Substitutions in a minibinder against a MarR family regulator

The target is a MarR family transcriptional regulator from Sphingomonadales.

Target sequence: MTDSLGFLIGDLARLMRRRFDERAREIGVTRPQWRALLNLSRQEGLKQTELAERMEVEPITLCRMVDRLEASGLVERRPDPADRRARRLFLTEDARPIIARLRAVADDLADELARHLSPGEQTQLTALTRKLHESLSAAAEARRGEEKGDVVNG

Starting binder sequence: GEPSLKEIERERRREFRKTWRKLRKKLRALQKAHKADPGDEEIAAAIRNTKEAMRKLLYSYRNPMGGLLMFVLMGRLLLS

All structures and binding outcomes described here are predictions from a modeled interface, not measurements.

Step 1 changes L to P at position 78, in the binder's C-terminal loop, and predicted binding is improved. L78 only grazes target E56, and P78 makes similarly faint contact with target R17, so the contacts do not explain the gain. Proline restricts the backbone and may favor a useful loop shape. This variant becomes the parent sequence, the design on which further substitutions are made and judged.

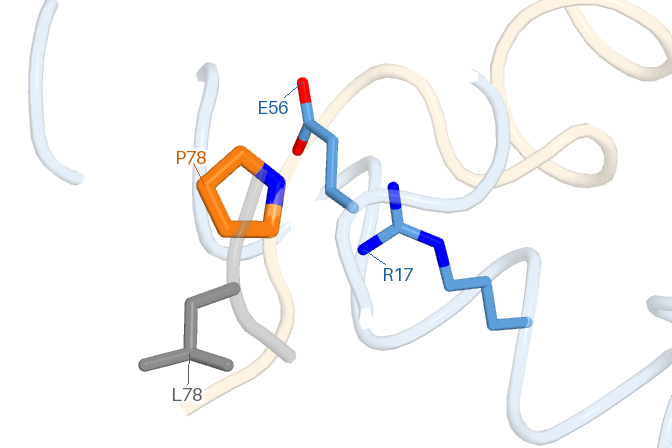
L to P at position 78 with target R17 and E56; close-ups show the old side chain in gray, the new in orange and target residues in blue. Dashes in these pictures mark polar contacts in a single prediction; the text follows the consensus of the predictions, so the two can differ.

Step 2 combines M to I at position 70, in helix 3, with G to W at loop position 75. The pair comes out behind in the prediction. Binder M70 rests against target L38, whereas I70 only brushes target A106, and W75 keeps none of the glycine's light contacts. The backbone hydrogen bond from binder M74 to target N39 also disappears. Either substitution could be unsettling the end of the helix, and neither is kept.

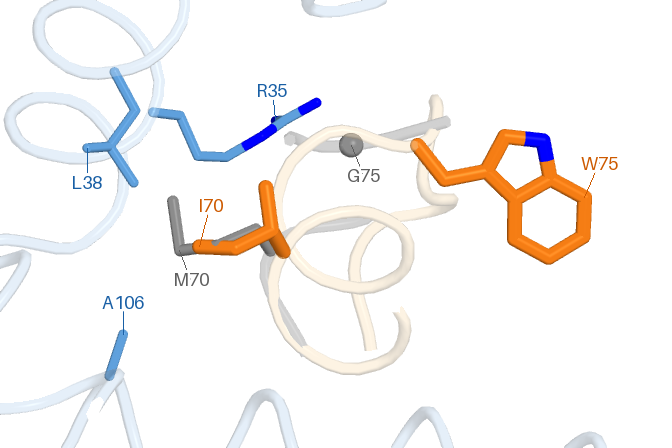
M to I at position 70 and G to W at position 75, with target R35, L38 and A106.

In step 3, M to L at position 65 in helix 3, predicted binding is reduced. Both side chains contact target L113, A114, L117 and Q122, but elsewhere binder I8 loses target T123 and binder L73 loses target L38. Flexible, unbranched methionine may fit this largely hydrophobic patch in a way that leucine cannot without shifting the binder. The parent sequence retains M65.

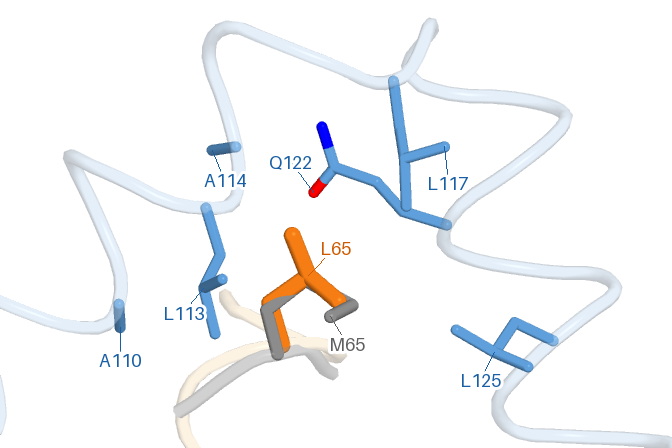
M to L at position 65, with target L113, A114, L117 and Q122.

Step 4 makes two substitutions, K to N at position 56 in helix 2 and M to V at position 74 in helix 3, and comes out ahead in the prediction. Binder K56 holds a positive charge near target R42, while neutral N56 lies against that arginine. Binder V74 keeps target L38 but gives up target N39 and R42. Relief of repulsion is a plausible cause, although the two effects are not separated. Both substitutions are carried forward.

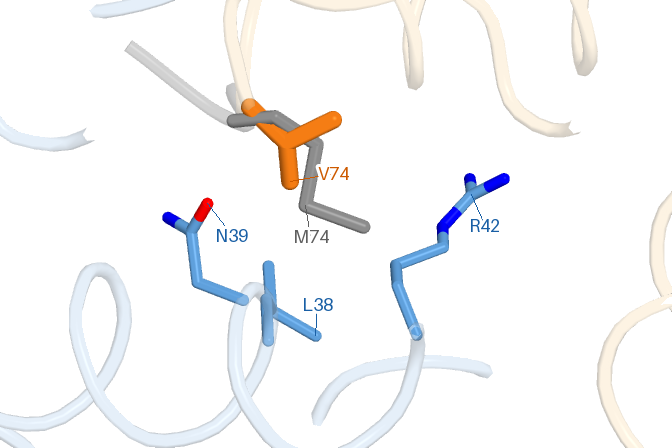
M to V at position 74, with target L38, N39 and R42.

Step 5 changes L to Y at position 68 and L to Q at position 69, both in helix 3. Predicted binding is greatly reduced. In the parent sequence, L68 meets target M16, L125 and T129, and L69 meets target A106, L109 and A110. The variant cannot be placed reliably, so its contacts are unknown. A bulkier ring, a polar amide or both probably suit this nonpolar surface poorly, and the leucines stay.

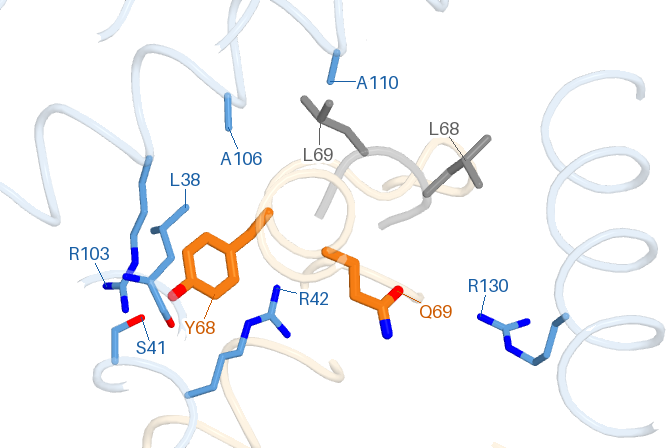
L to Y at position 68 and L to Q at position 69, overlaid on the earlier design's pose, with target residues including A106 and A110.

With N to K at position 49 in helix 2, step 6 falls behind in the prediction. Binder N49 contacts target Q43 and E44 and hydrogen bonds to the E44 backbone. K49 retains only Q43 and forms no salt bridge with the glutamate. The short amide appears better matched to this target loop than a long cationic side chain, and it is retained.

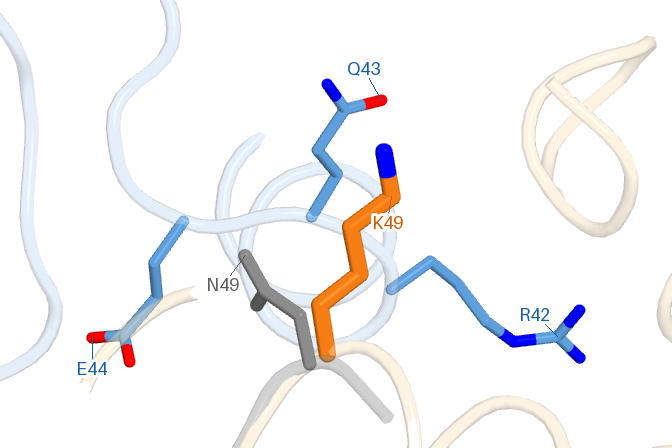
N to K at position 49, with target R42, Q43 and E44.

Step 7 pairs N to K at position 56 with R to E at loop position 76, and predicted binding is reduced. Binder K56 again puts a positive charge beside target R42. Binder E76 escapes the repulsion between R76 and target R54, only to approach the negative charge of target E56. Either like-charge pairing could account for the result, and the parent sequence stands.

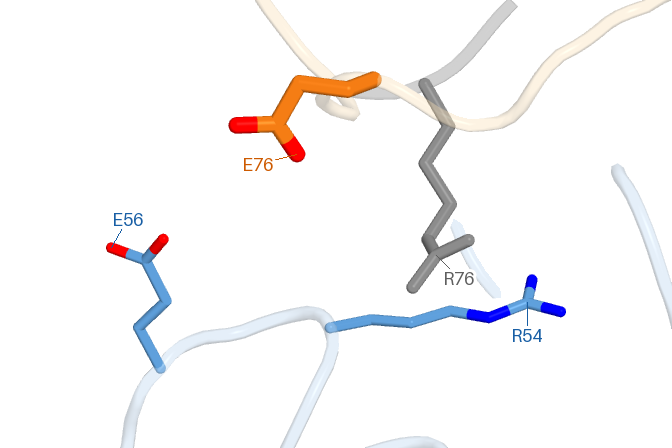
R to E at position 76, with target R54 and E56.

Step 8, R to E at position 55 in helix 2, leaves predicted binding essentially unchanged. Binder R55 lies against target R103 despite their shared charge. E55 hardly reaches that arginine and forms no salt bridge, and binder V74 loses target L38. Lost packing may offset the removal of repulsion. The substitution is not adopted.

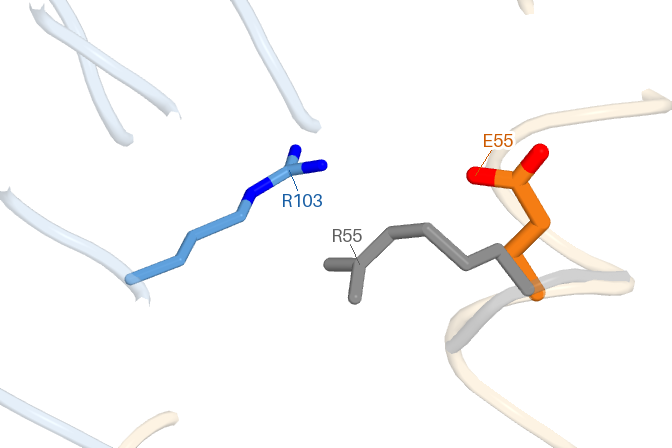
R to E at position 55, with target R103.

Step 9 introduces L to S at position 73 in helix 3 and L to N at loop position 77. It comes out far behind in the prediction. Binder L73 nestles against target R17, F20 and W34, whereas the small, polar S73 only skims target W34, R35 and L38. Position 77 exchanges one marginal contact, target H133, for another, target R31. Lost packing against the aromatic rings is the likelier cause, though this step does not isolate it. Both substitutions are dropped.

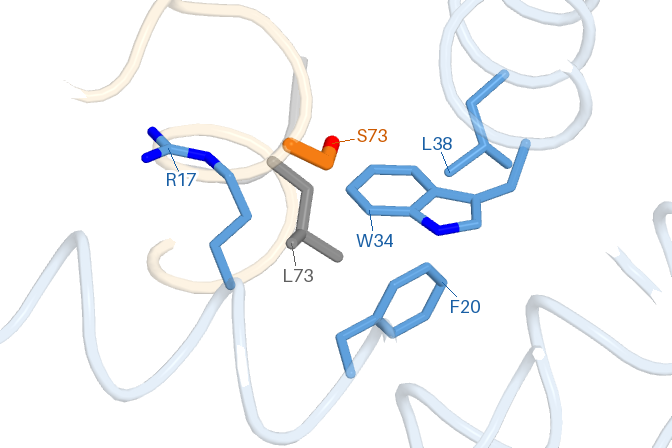
L to S at position 73, with target R17, F20, W34 and L38.

In step 10, L to E at position 73, predicted binding is sharply reduced. Binder E73 forms salt bridges with target R17, R31 and R35 and still touches target W34, but it loses target F20. The new ion pairs apparently cannot repay the cost of drawing a carboxylate out of water and into an aromatic site. L73 remains in the parent sequence.

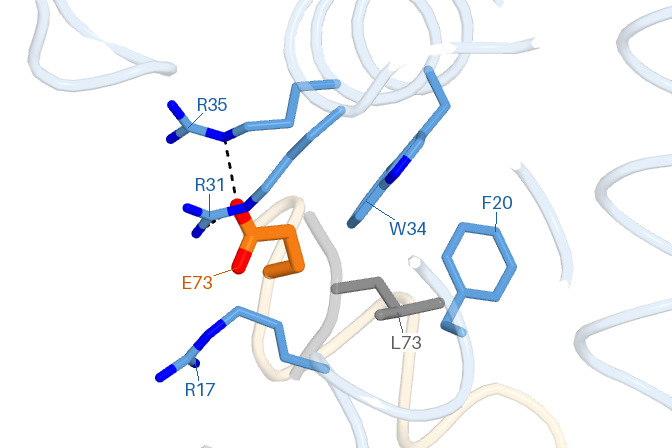
L to E at position 73, with target R17, F20, R31, W34 and R35.

Step 11 changes S to E at position 80, the binder's C-terminus, and comes out level in the prediction. Neither residue holds a persistent contact with the target, so the added charge presumably faces solvent. S80 is kept.

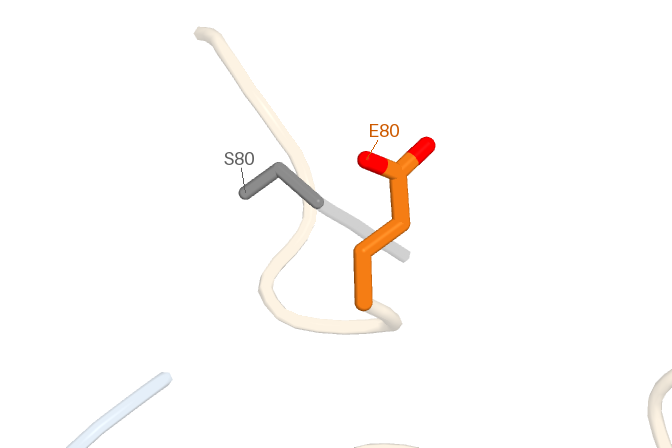
S to E at position 80, with the old binder overlaid on the new pose and no target residue near enough to draw.

Step 12 combines E to H at position 41 in helix 2 with R to D at position 76. Predicted binding is about the same. The salt bridge from binder E41 to target R78 fades to a slight touch, while D76 leaves target R54 without finding a stable partner. A lost attraction and a lost repulsion may cancel, or both may matter little. Neither substitution is carried forward.

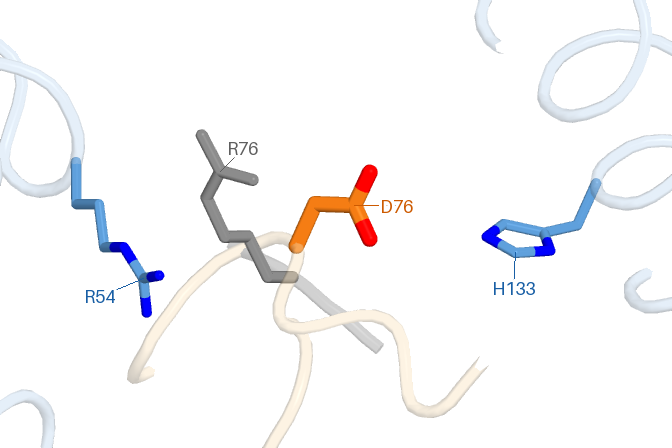
R to D at position 76, with target R54 and H133.

For step 13, N to R at position 49, predicted binding is reduced. Like lysine, binder R49 keeps target Q43 but loses both the packing against target E44 and the hydrogen bond to its backbone. The agreement between the two basic residues supports a specific role for the asparagine, which stays.

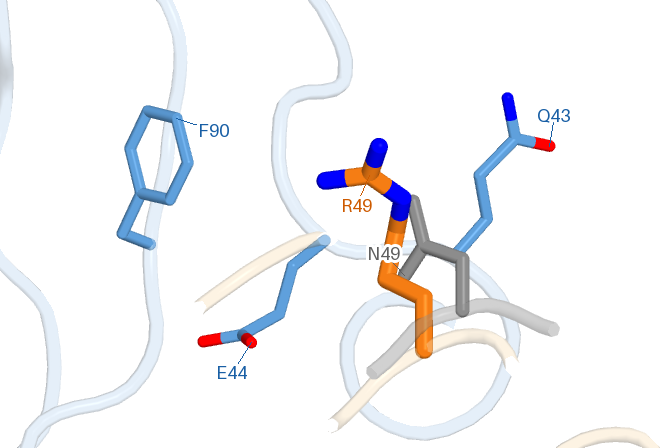
N to R at position 49, with target Q43, E44 and F90.

Step 14 changes R to H at position 12 in helix 1 and E to R at position 42 in helix 2, with no clear change in predicted binding. Binder H12 trades a glancing contact with target T123 for a hydrogen bond to target R130, and position 42 loses its faint contact with target P81. Binder R76 gains a salt bridge to target E56, while binder L5 loses target Q124. The added polar contacts bring no evident net benefit, and the parent sequence is retained.

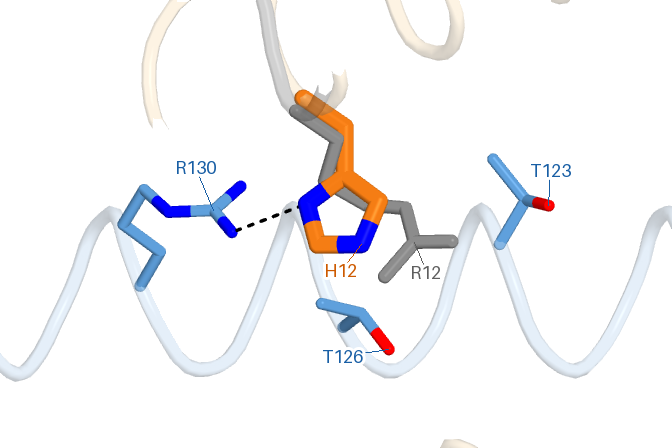
R to H at position 12, with target T123, T126 and R130.

Step 15, E to Q at position 52 in helix 2 together with V to M at position 74, comes out behind in the prediction. Binder E52 sits against target S41 and R42 and forms a salt bridge with target R103. Neutral Q52 loses the bridge and most of that packing, and binder R55 also parts from R103. Binder M74 adds target R42 to its contact with target L38. The missing salt bridge is a reasonable explanation, but the methionine may contribute. Neither is kept.

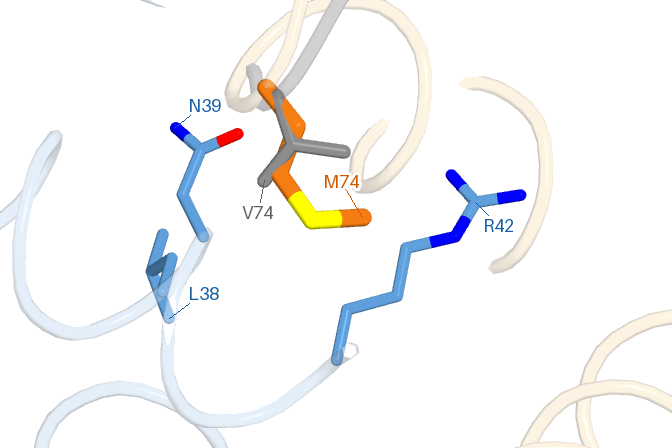
V to M at position 74, with target L38, N39 and R42.

In step 16, R to T at position 12, predicted binding is effectively unchanged. Binder R12 only just reaches target T123, and T12 has no lasting contact, consistent with a tolerant position at the edge of the interface. The parent sequence keeps R12.

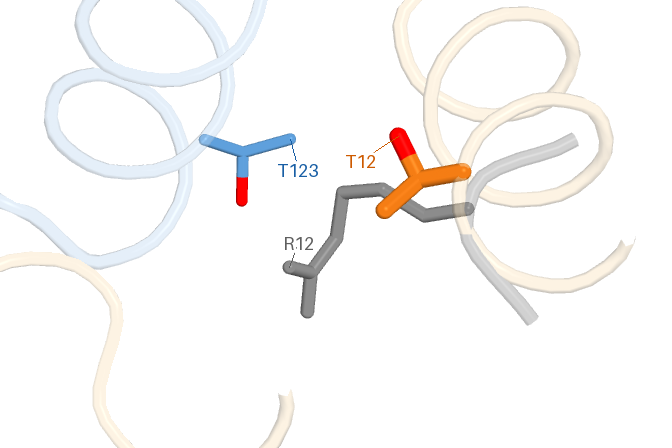
R to T at position 12, with target T123.

Step 17 joins N to G at position 49 with M to L at position 65, and predicted binding is strongly reduced. Binder G49 loses target Q43 and E44, including the backbone hydrogen bond, and merely grazes target R42. L65 keeps the methionine's partners, but binder L69 loses target A110. The drop exceeds that for L65 alone in step 3, albeit from a different parent sequence, suggesting an added cost from glycine, which can also destabilize a helix. The variant is set aside.

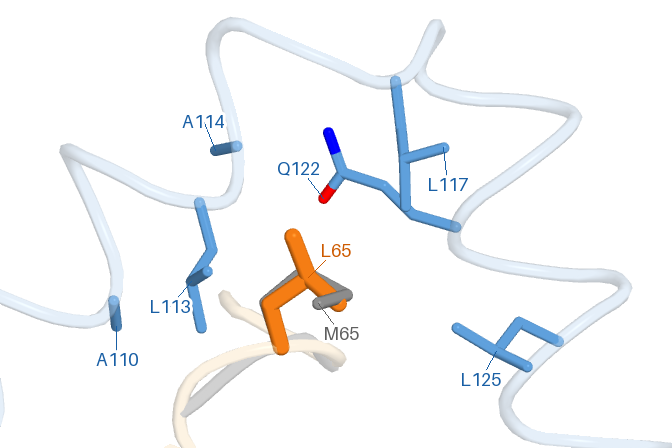
M to L at position 65, with target A110, L113, A114, L117, Q122 and L125.

Step 18 changes A to L at position 45 in helix 2 and R to P at position 76. The pair comes out ahead in the prediction. Binder A45 touches only target F90, while the larger L45 also reaches target E44. P76 removes the positive charge near target R54, and the backbones of binder G75 and P76 now hydrogen bond to target R42. A salt bridge forms between binder E42 and target R88 as that between binder E41 and target R78 is lost. Fuller packing and a better-placed loop may both contribute, and both substitutions enter the parent sequence.

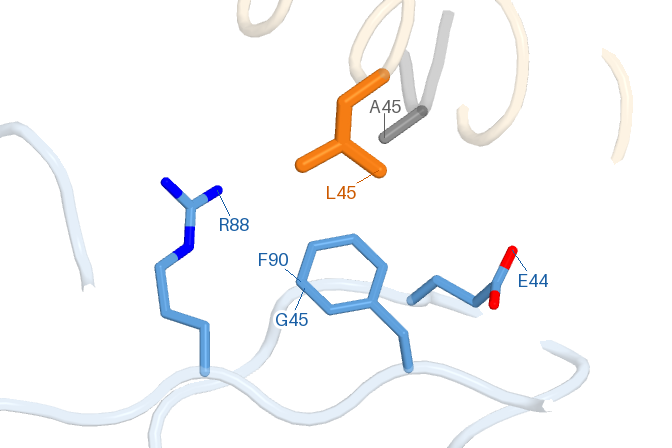
A to L at position 45, with target E44, G45, R88 and F90.

Step 19, V to A at position 74, is roughly even with the parent sequence in the prediction. Binder V74 here contacts target L38, N39 and R42. A74 keeps only R42, adding a backbone hydrogen bond to it, while binder M70 and L73 take up contact with target L38. These neighbors seem to compensate for the smaller side chain. V74 is retained.

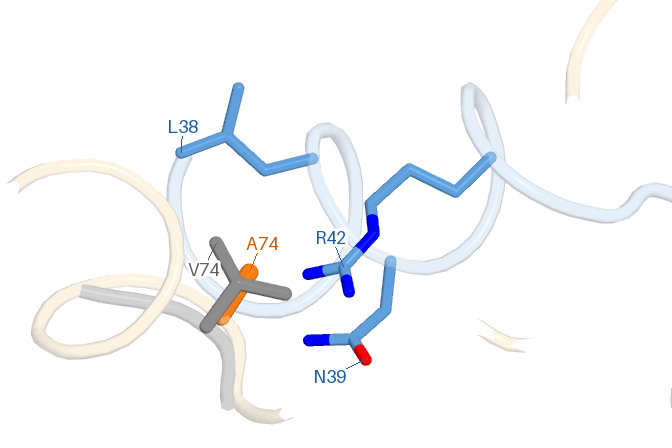
V to A at position 74, with target L38, N39 and R42.

The best design in the series is that of step 18, which differs from the start by L45, N56, V74, P76 and P78. Its predicted binding is greatly improved over the starting sequence, and its interface is modeled with confidence.

Final binder sequence: GEPSLKEIERERRREFRKTWRKLRKKLRALQKAHKADPGDEEIALAIRNTKEAMRNLLYSYRNPMGGLLMFVLVGPLPLS

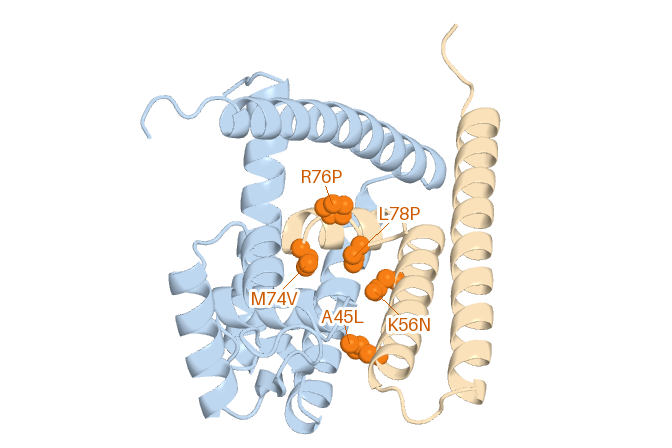
The whole final complex, with the target in pale blue, the binder in pale orange and side chains that differ from the start as orange spheres.

Against this target, the predictions favor a hydrophobic face on binder helix 3. L73 lies against target R17, F20 and W34, where glutamate fares very poorly even with salt bridges. Binder L68, L69 and V72 cover the surface around target M16, with L69 extending to target A106, L109 and A110, and methionine is preferred to leucine at position 65. Variants that bring polar side chains into this face fall far behind, whereas position 74 accepts either valine or alanine.

On helix 2, the predictions favor specific polar partners: binder N49 for the backbone of target E44, rather than lysine or arginine, and probably an acidic residue at position 52 for target R103. Leucine at position 45 beside target F90 and a neutral residue at position 56 beside target R42 are also favored, though only as parts of paired substitutions. Binder Y59 hydrogen bonds to target D107, and binder L5 and I8 pack near target T123 and Q124, but these positions are not varied.

In the C-terminal loop, the favored design has prolines at positions 76 and 78 and offers backbone hydrogen bonds to target R42. Binder positions 12, 41, 42, 55 and 80 appear tolerant of the substitutions tried. The predictions argue chiefly against trading helix 3 packing for charge, removing the amide at position 49 and, less certainly, placing a positive charge next to target R42.